Scientist: A loop cysteine sits among the polar and charged residues of this site on an ArsC family protein.

The target is: MRFFGLKSCDTCRKAFKSLTASGHTPNVIDVRADGIGDNDLATIVATFGEAAINRASTTWRGLSDDEKAADPTTLLATHPTLMKRPVIDADGQWTIGWKADVQAKYLGD

The starting 72-residue minibinder is: SFLEEFEKFLEYALPKLSEKQKIEVGYNYDDAMDDLADLKEKGEGGPNYEKEYKEVRKKMDELYEKIVKLIQ

A model of the two together, with the target as the first chain:
């Protein structure tokens, strides 16, 4: 299980704790400090597309019009903090976010 | 509105935070704003709207409390 997130994000911290308490062993990838590998980024964009990008973020609001027009791969490569988080790869099954549906998938209900 | 009041609080509090604290606050604020944008897209007619709204509000209240402790 691979866990793409940010160390300073409370949702990511809570998600990680819940996953470990349920017996998962997530390998954390800090998207800012560690970066996202080219193959993983391509998979995230192919899986989630525009839905991977947080356009409500302050990072997005600070972008120029030309930057906002870039494709999702370029946006996330240049500004990884735009990615909605966490992104979890569970043996090739990818999820985004930590809402009730994602929690039910990994924690059981 | 709650969001307007929260943003006024951020304007007051951000100058009192360290660079590391500003980054942490920024990430958590951005996550909450994404949740609000999702609720707006789904609309008030969604079957889980009230529950999801309460969860976003709780996330923002927790962030408020964290910031209050940081600036004391």
């Amino acid at each position: 299980m691979r866990f793409f997130g940010l160390k300073s994000c409370d949702t990511c911290r809570k998600a990680f704790k819940s996953l470990t308490a349920s017996g998962h062993t997530p390998n954390v990838i800090d998207v800012r400090a560690d970066g996202i590998g080219d193959n993983d980024l391509a998979t995230i964009v192919a899986t989630f597309g525009e839905a991977a990008i947080n356009r409500a973020s302050t990072t997005w609001r600070g972008l120029s019009d030309d930057e906002k027009a870039a494709d999702p791969t370029t946006l996330l490569a240049t500004h990884p903090t735009l990615m909605k988080r966490p992104v979890i790869d569970a043996d090739g099954q990818w999820t985004i976010g930590w809402k009730a549906d994602v929690q039910a998938k990994y924690l059981g209900d | 509105s709650f969001l307007e009041e929260f943003e006024k609080f951020l304007e007051y509090a951000l100058p009192k935070l360290s660079e590391k604290q500003k980054i942490e606050v920024g990430y958590n604020y951005d996550d909450a704003m994404d949740d609000l944008a999702d609720l707006k897209e789904k609309g008030e007619g969604g079957p889980n709207y009230e529950k999801e709204y309460k969860e976003v509000r709780k996330k923002m209240d927790e962030l408020y409390e964290k910031i209050v402790k940081l600036i004391q």

Colleague: Structures and outcomes here are computed rather than measured, with each change judged by how a prediction model scores the interface. A variant replaces the baseline, our best design so far, only if it ranks better.

Scientist: In the binder's second helix, Asn28 hydrogen-bonds to the backbone of target Ser8 and Asp10, while Ile23 and Asp35 graze target Arg32 and Lys99. What about Ile23→Tyr, Asn28→Tyr and Asp35→Gly?

Colleague: That variant ranks far worse, with no reliable placement on the target. Tyrosine may be too large for position 28, but the three changes cannot be separated.

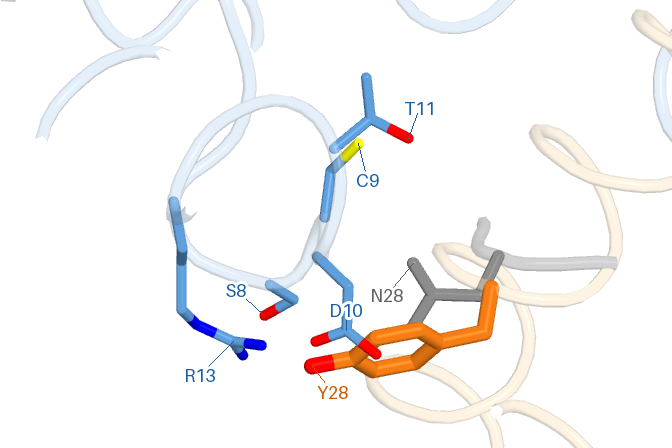
Asn28→Tyr is overlaid on the earlier pose near target Ser8 and Asp10, with the old side chain gray, the new orange and target residues blue. Each close-up shows one of several predicted models, with close polar atoms joined by dashes; only those that persist from model to model count as bonds in the text.

Scientist: Binder Asp31 forms a salt bridge with target Arg85. How does Asp31→Ser fare?

Colleague: It is predicted to be very damaging. The docking becomes uncertain, suggesting that a small, neutral hydroxyl cannot replace this carboxylate.

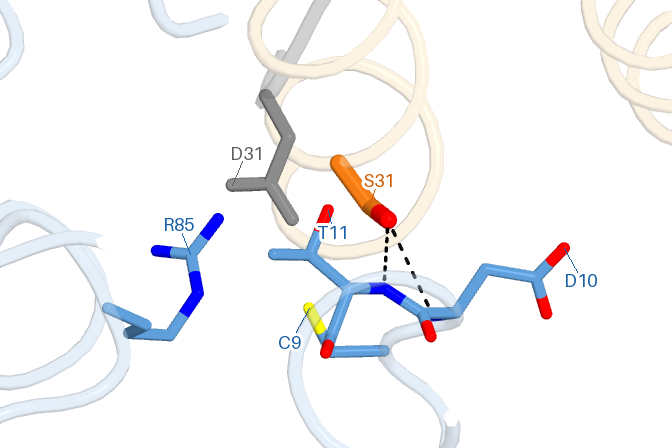
Asp31→Ser is shown near target Thr11 and Arg85.

Scientist: And Glu24→Phe? The glutamate lies against target Ser8 and pairs with Arg13, though close to the target's acidic Asp10.

Colleague: It is inferior by the score. Phenylalanine only brushes Ser8 and Asp10, and binder Asp31 trades target Arg85 for Cys9 and Thr11. This polar patch probably suits an aromatic ring poorly.

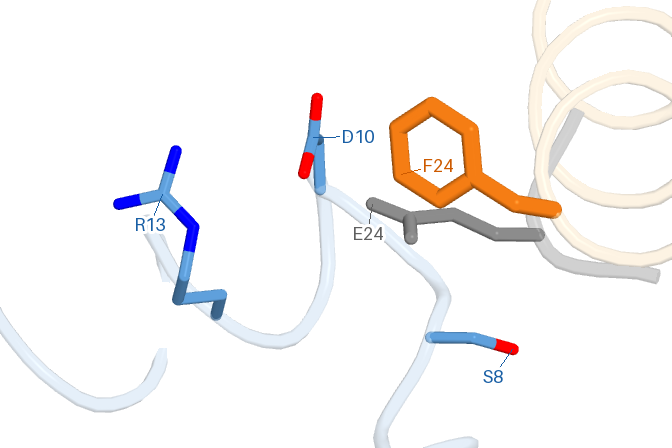
Glu24→Phe appears beside target Ser8, Asp10 and Arg13.

Scientist: Binder Tyr27 touches target Leu6, Ser8 and Thr81, hydrogen-bonds to Arg32 and makes a backbone hydrogen bond with Arg85. What does Tyr27→Ile do?

Colleague: It ranks far better and becomes the baseline. Isoleucine gives up Arg32 and Thr81, keeps the rest and adds target Cys9. A compact hydrophobic side chain seems to fit this loop more snugly.

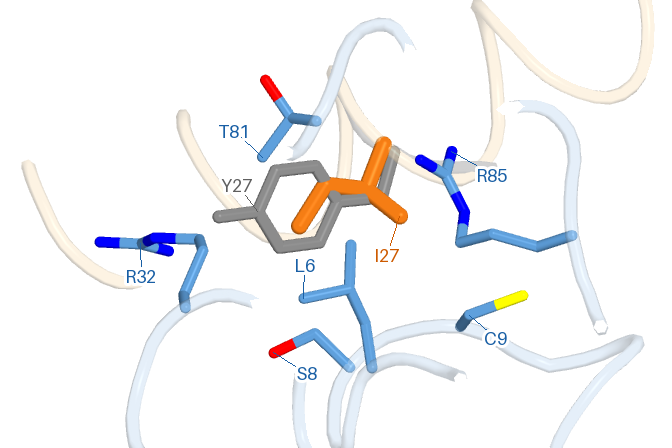
Tyr27→Ile is shown among target Leu6, Cys9, Arg32 and Arg85.

Scientist: What about Asp30→Thr? The aspartate rests on target Ser57, bonds to Thr58's side chain and backbone, and has a backbone hydrogen bond with Asn54.

Colleague: That is far inferior by the score. Threonine touches target Ala56 and Ser57 without those hydrogen bonds, and binder Ile27 and Tyr29 lose contacts too. The carboxylate likely anchors the helix.

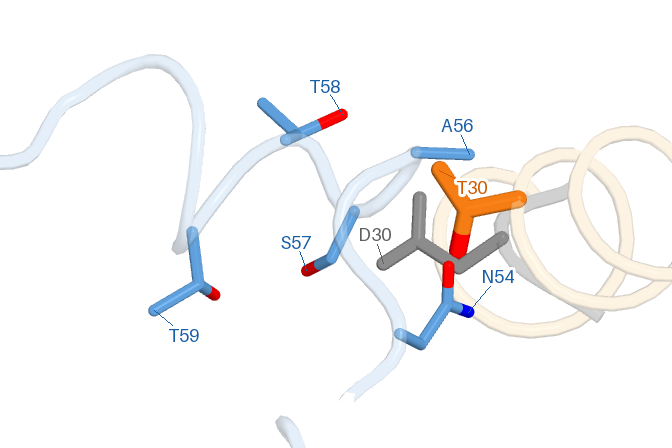
Asp30→Thr appears with target Asn54, Ser57 and Thr58.

Scientist: On the binder's third helix, Lys59 hydrogen-bonds to target Thr11, while Glu62 and Lys66 pair with target Lys14 and Asp10. Suppose we take Lys59→Arg, Glu62→Arg and Lys66→Arg?

Colleague: Together they rank much worse. Arg59 keeps the hydrogen bond, but the other arginines find no lasting partner. The lost salt bridges may matter, although new ones form elsewhere.

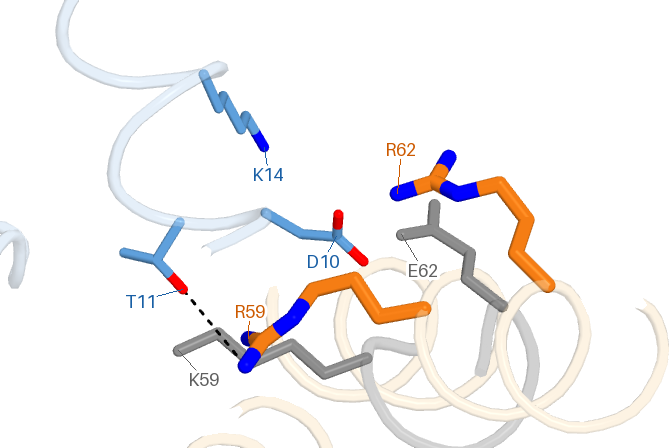
Lys59→Arg and Glu62→Arg are shown near target Asp10, Thr11 and Lys14.

Scientist: What happens with Asn28→Lys, where the amide holds the backbone of target Ser8 and Asp10?

Colleague: The prediction is heavy damage. Lysine keeps the Ser8 bond and pairs with Asp10's charge, but approaches target Arg13. The binder shifts, and its Ile27 loses the bond to target Arg85. A short, neutral amide apparently fits better.

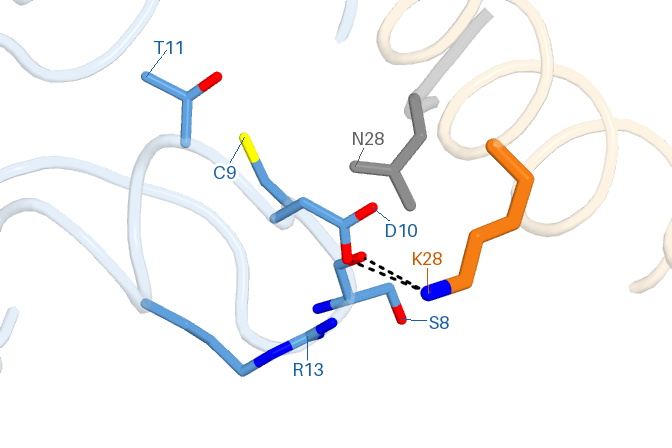
Asn28→Lys appears beside target Ser8, Asp10 and Arg13.

Scientist: Binder Asp34 contacts target Asn54 and forms a salt bridge with Lys84. And Asp34→Gly?

Colleague: It is superior by the score and is carried forward. Glycine only skims target Asn54 and Ala56, while binder Asp38 takes over Lys84 and binder Asp31 switches from target Arg85 to Thr11. Removing the side chain may let the helix settle.

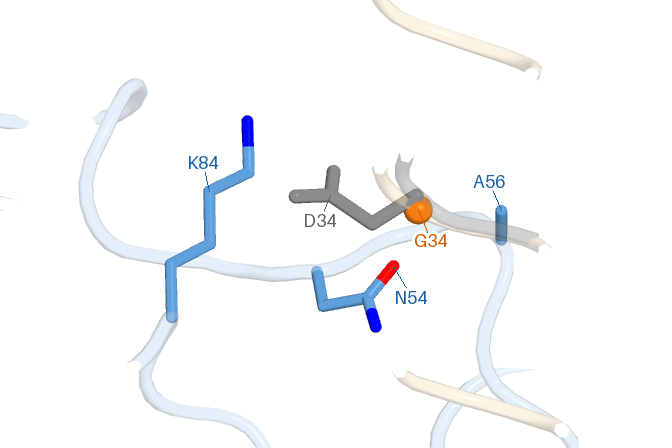
Asp34→Gly is shown with target Asn54, Ala56 and Lys84.

Scientist: Binder Ala37 hardly reaches target Ala56. Does Ala37→Ser matter?

Colleague: It is predicted to be tolerated, with no real gain, so alanine stays. Serine's contact is just as faint, which probably explains the indifference.

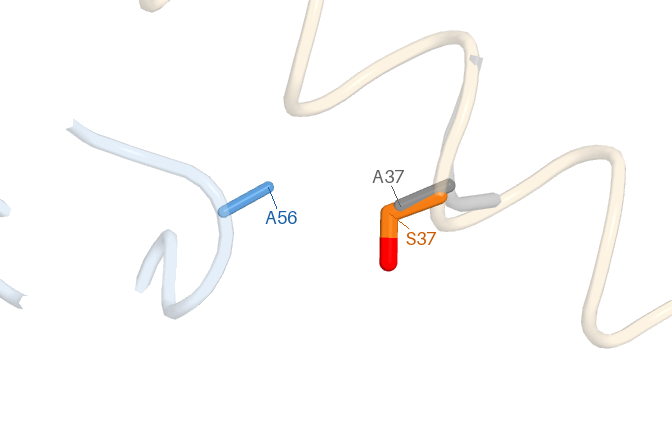
Ala37→Ser appears near target Ala56.

Scientist: How about Ile23→Asp, where isoleucine just grazes target Arg32?

Colleague: The ranking is about level, and the baseline stands. Aspartate makes a salt bridge with Arg32, perhaps offset by the cost of taking water away from both charges.

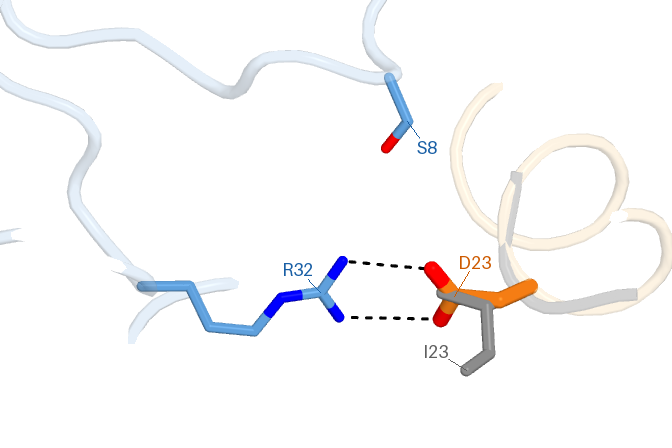
Ile23→Asp is shown with target Ser8 and Arg32.

Scientist: Binder Asp38 now pairs with target Lys84 and Lys99. What follows from Asp38→Arg?

Colleague: The variant ranks worse. Those bridges vanish and arginine sits near Lys99, so repulsion is a likely cause, even though binder Asp35 picks up that lysine.

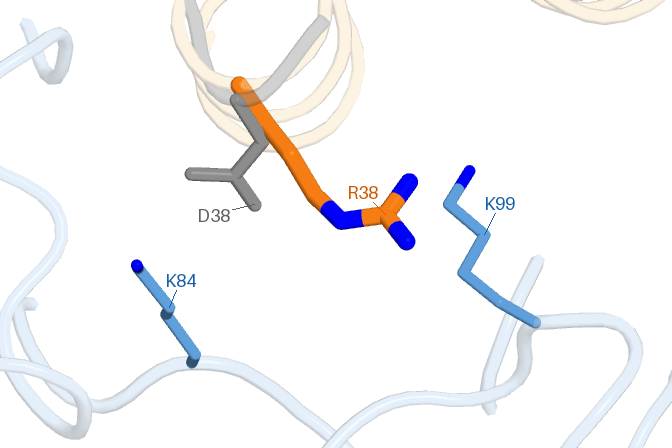
Asp38→Arg appears beside target Lys84 and Lys99.

Scientist: And Asp31→Gly, now that this aspartate hydrogen-bonds to target Thr11?

Colleague: By the score, it is inferior. Glycine has only glancing contact with target Asn54 and Arg85, and the missing hydrogen bond plausibly accounts for the drop.

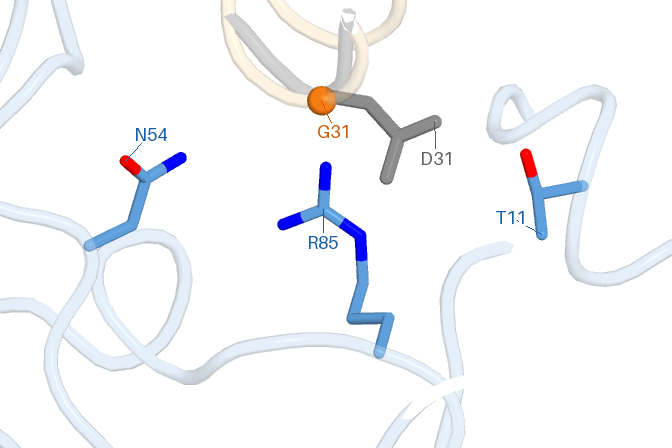
Asp31→Gly is shown with target Thr11, Asn54 and Arg85.

Scientist: Consider Ile27→Met, Asp31→Glu and Lys59→Glu. The isoleucine nestles against target Leu6, Ser8 and Cys9, and the other two bond to target Thr11.

Colleague: The combination is predicted to be strongly damaging. Met27 loses Cys9 and Glu59 loses its hydrogen bond, although Glu31 reaches both Thr11 and target Arg85. Either loss could contribute, as could glutamate's extra length at 31.

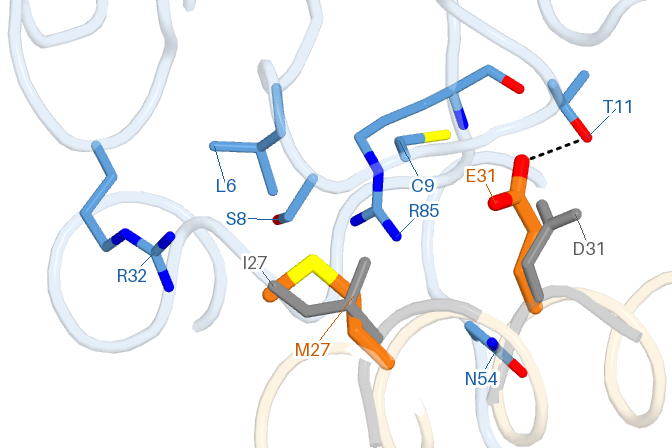
Ile27→Met and Asp31→Glu appear among target Leu6, Cys9, Thr11 and Arg85.

Scientist: What if Asp31→His alone replaces the aspartate bonded to target Thr11?

Colleague: That ranks worse. Histidine leans on target Thr11 and Arg85 without the hydrogen bond, again suggesting a preference for a short carboxylate.

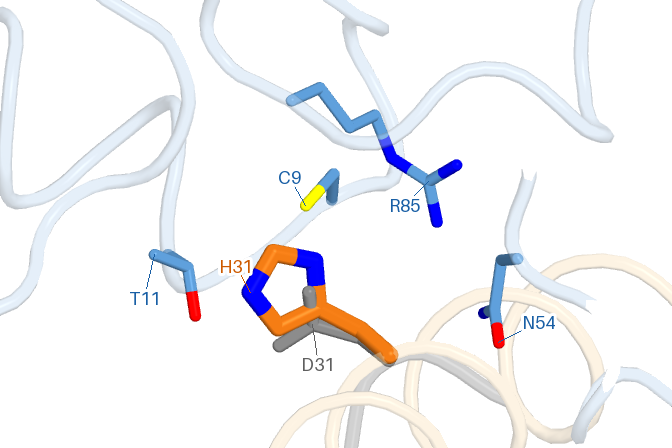
Asp31→His is shown near target Thr11 and Arg85.

Scientist: And Ile27→Val, at the contact with target Leu6, Ser8 and Cys9?

Colleague: It scores about the same, so isoleucine remains. Valine lets go of Ser8 but retains Leu6, Cys9 and the backbone bond with target Arg85. Either branched side chain seems sufficient.

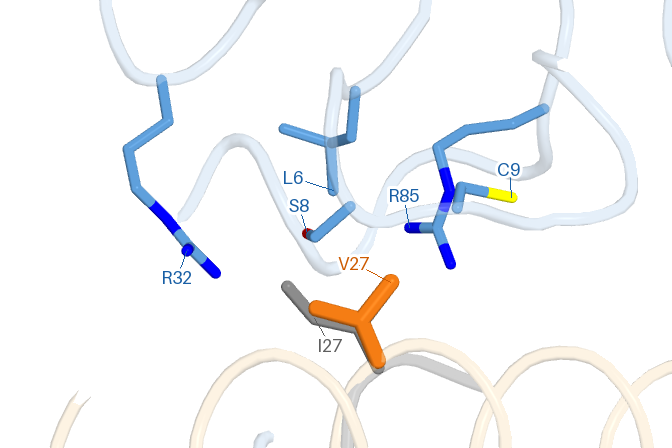
Ile27→Val appears with target Leu6, Ser8 and Cys9.

Scientist: What of Asn28→Arg, Asp31→Leu and Lys59→Phe? The asparagine bonds to the target's backbone at Ser8 and Asp10, the others to its Thr11.

Colleague: This variant is far inferior by the score, and no dependable complex emerges. Replacing several hydrogen-bonding groups with bulkier ones is a plausible cause, though no single change can be blamed.

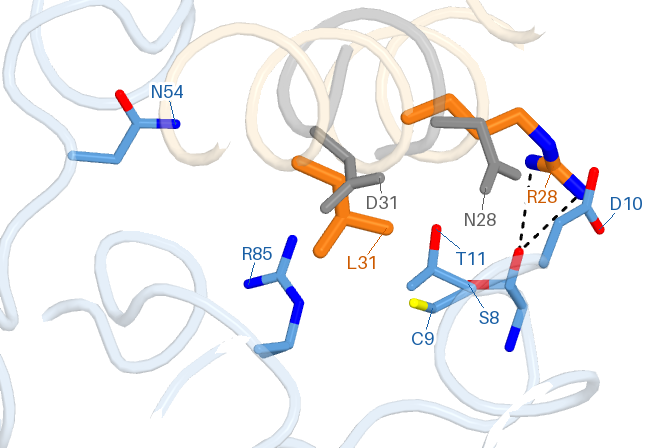
Asp31→Leu and Asn28→Arg are shown near target Ser8, Asp10 and Thr11.

Scientist: Binder Glu5, on the first helix, and Gly26 have no consistent target contact, and Ile23 still grazes target Arg32. How do Glu5→Arg, Ile23→Asp and Gly26→Leu fare?

Colleague: They are predicted to be advantageous, and all enter the baseline. Asp23 pairs with Arg32, Leu26 brushes target Thr58, and Arg5 has no stable target partner. Asp23 alone makes little difference, so the others or the combination presumably matter, but the contacts do not show why.

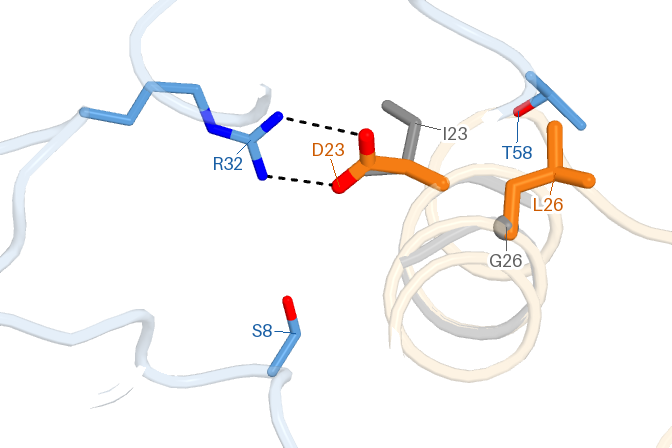
Ile23→Asp and Gly26→Leu appear near target Arg32 and Thr58.

Scientist: And Asn28→His, Asp35→Thr and Lys66→Asn? The old residues respectively hold the target's Ser8 and Asp10 backbone, skim its Lys99 and pair with its Asp10.

Colleague: They rank far worse, leaving the binder's position uncertain. The cause is not isolated, but every variant replacing Asn28 fares badly.

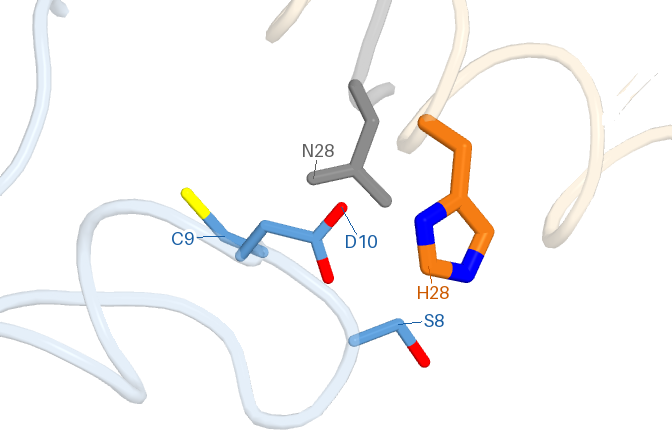
Asn28→His is shown beside target Ser8, Cys9 and Asp10.

Scientist: Which design is best overall?

Colleague: The one carrying Glu5→Arg, Ile23→Asp, Gly26→Leu, Tyr27→Ile and Asp34→Gly. It ranks far better than the start, with a confidently predicted interface.

Its sequence is: SFLERFEKFLEYALPKLSEKQKDEVLINYDDAMGDLADLKEKGEGGPNYEKEYKEVRKKMDELYEKIVKLIQ

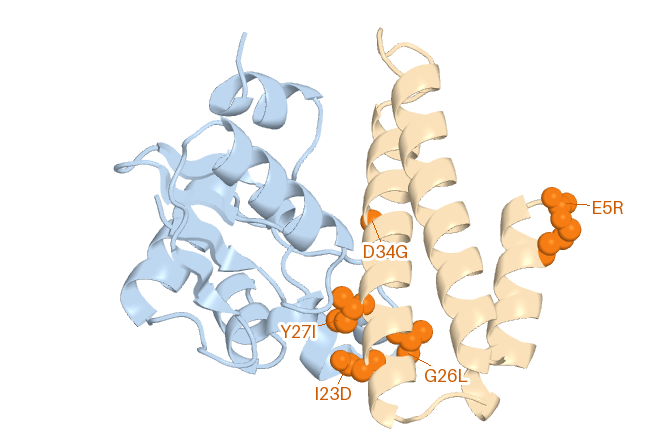
The final complex shows the target in pale blue and the binder in pale orange, with changed side chains as orange spheres.

Scientist: So what does this target want from a binder?

Colleague: The predictions favor a helix with a compact, branched hydrophobic residue at 27, against target Leu6 and Cys9. Short polar side chains follow: Asn28 for the target's Ser8 and Asp10 backbone, Asp30 for its Thr58, and Asp31 for its Thr11. They also favor glycine over aspartate at 34, an acid at 38 facing target Lys84 and Lys99, and, less certainly, keeping the binder's Lys59, Glu62 and Lys66.

Binder positions 23 and 37 look more forgiving. The predictions argue against longer or bulkier residues at 28, losing the carboxylates at 30 and 31, phenylalanine at 24 and positive charge at 38. An added salt bridge does not by itself promise better predicted binding.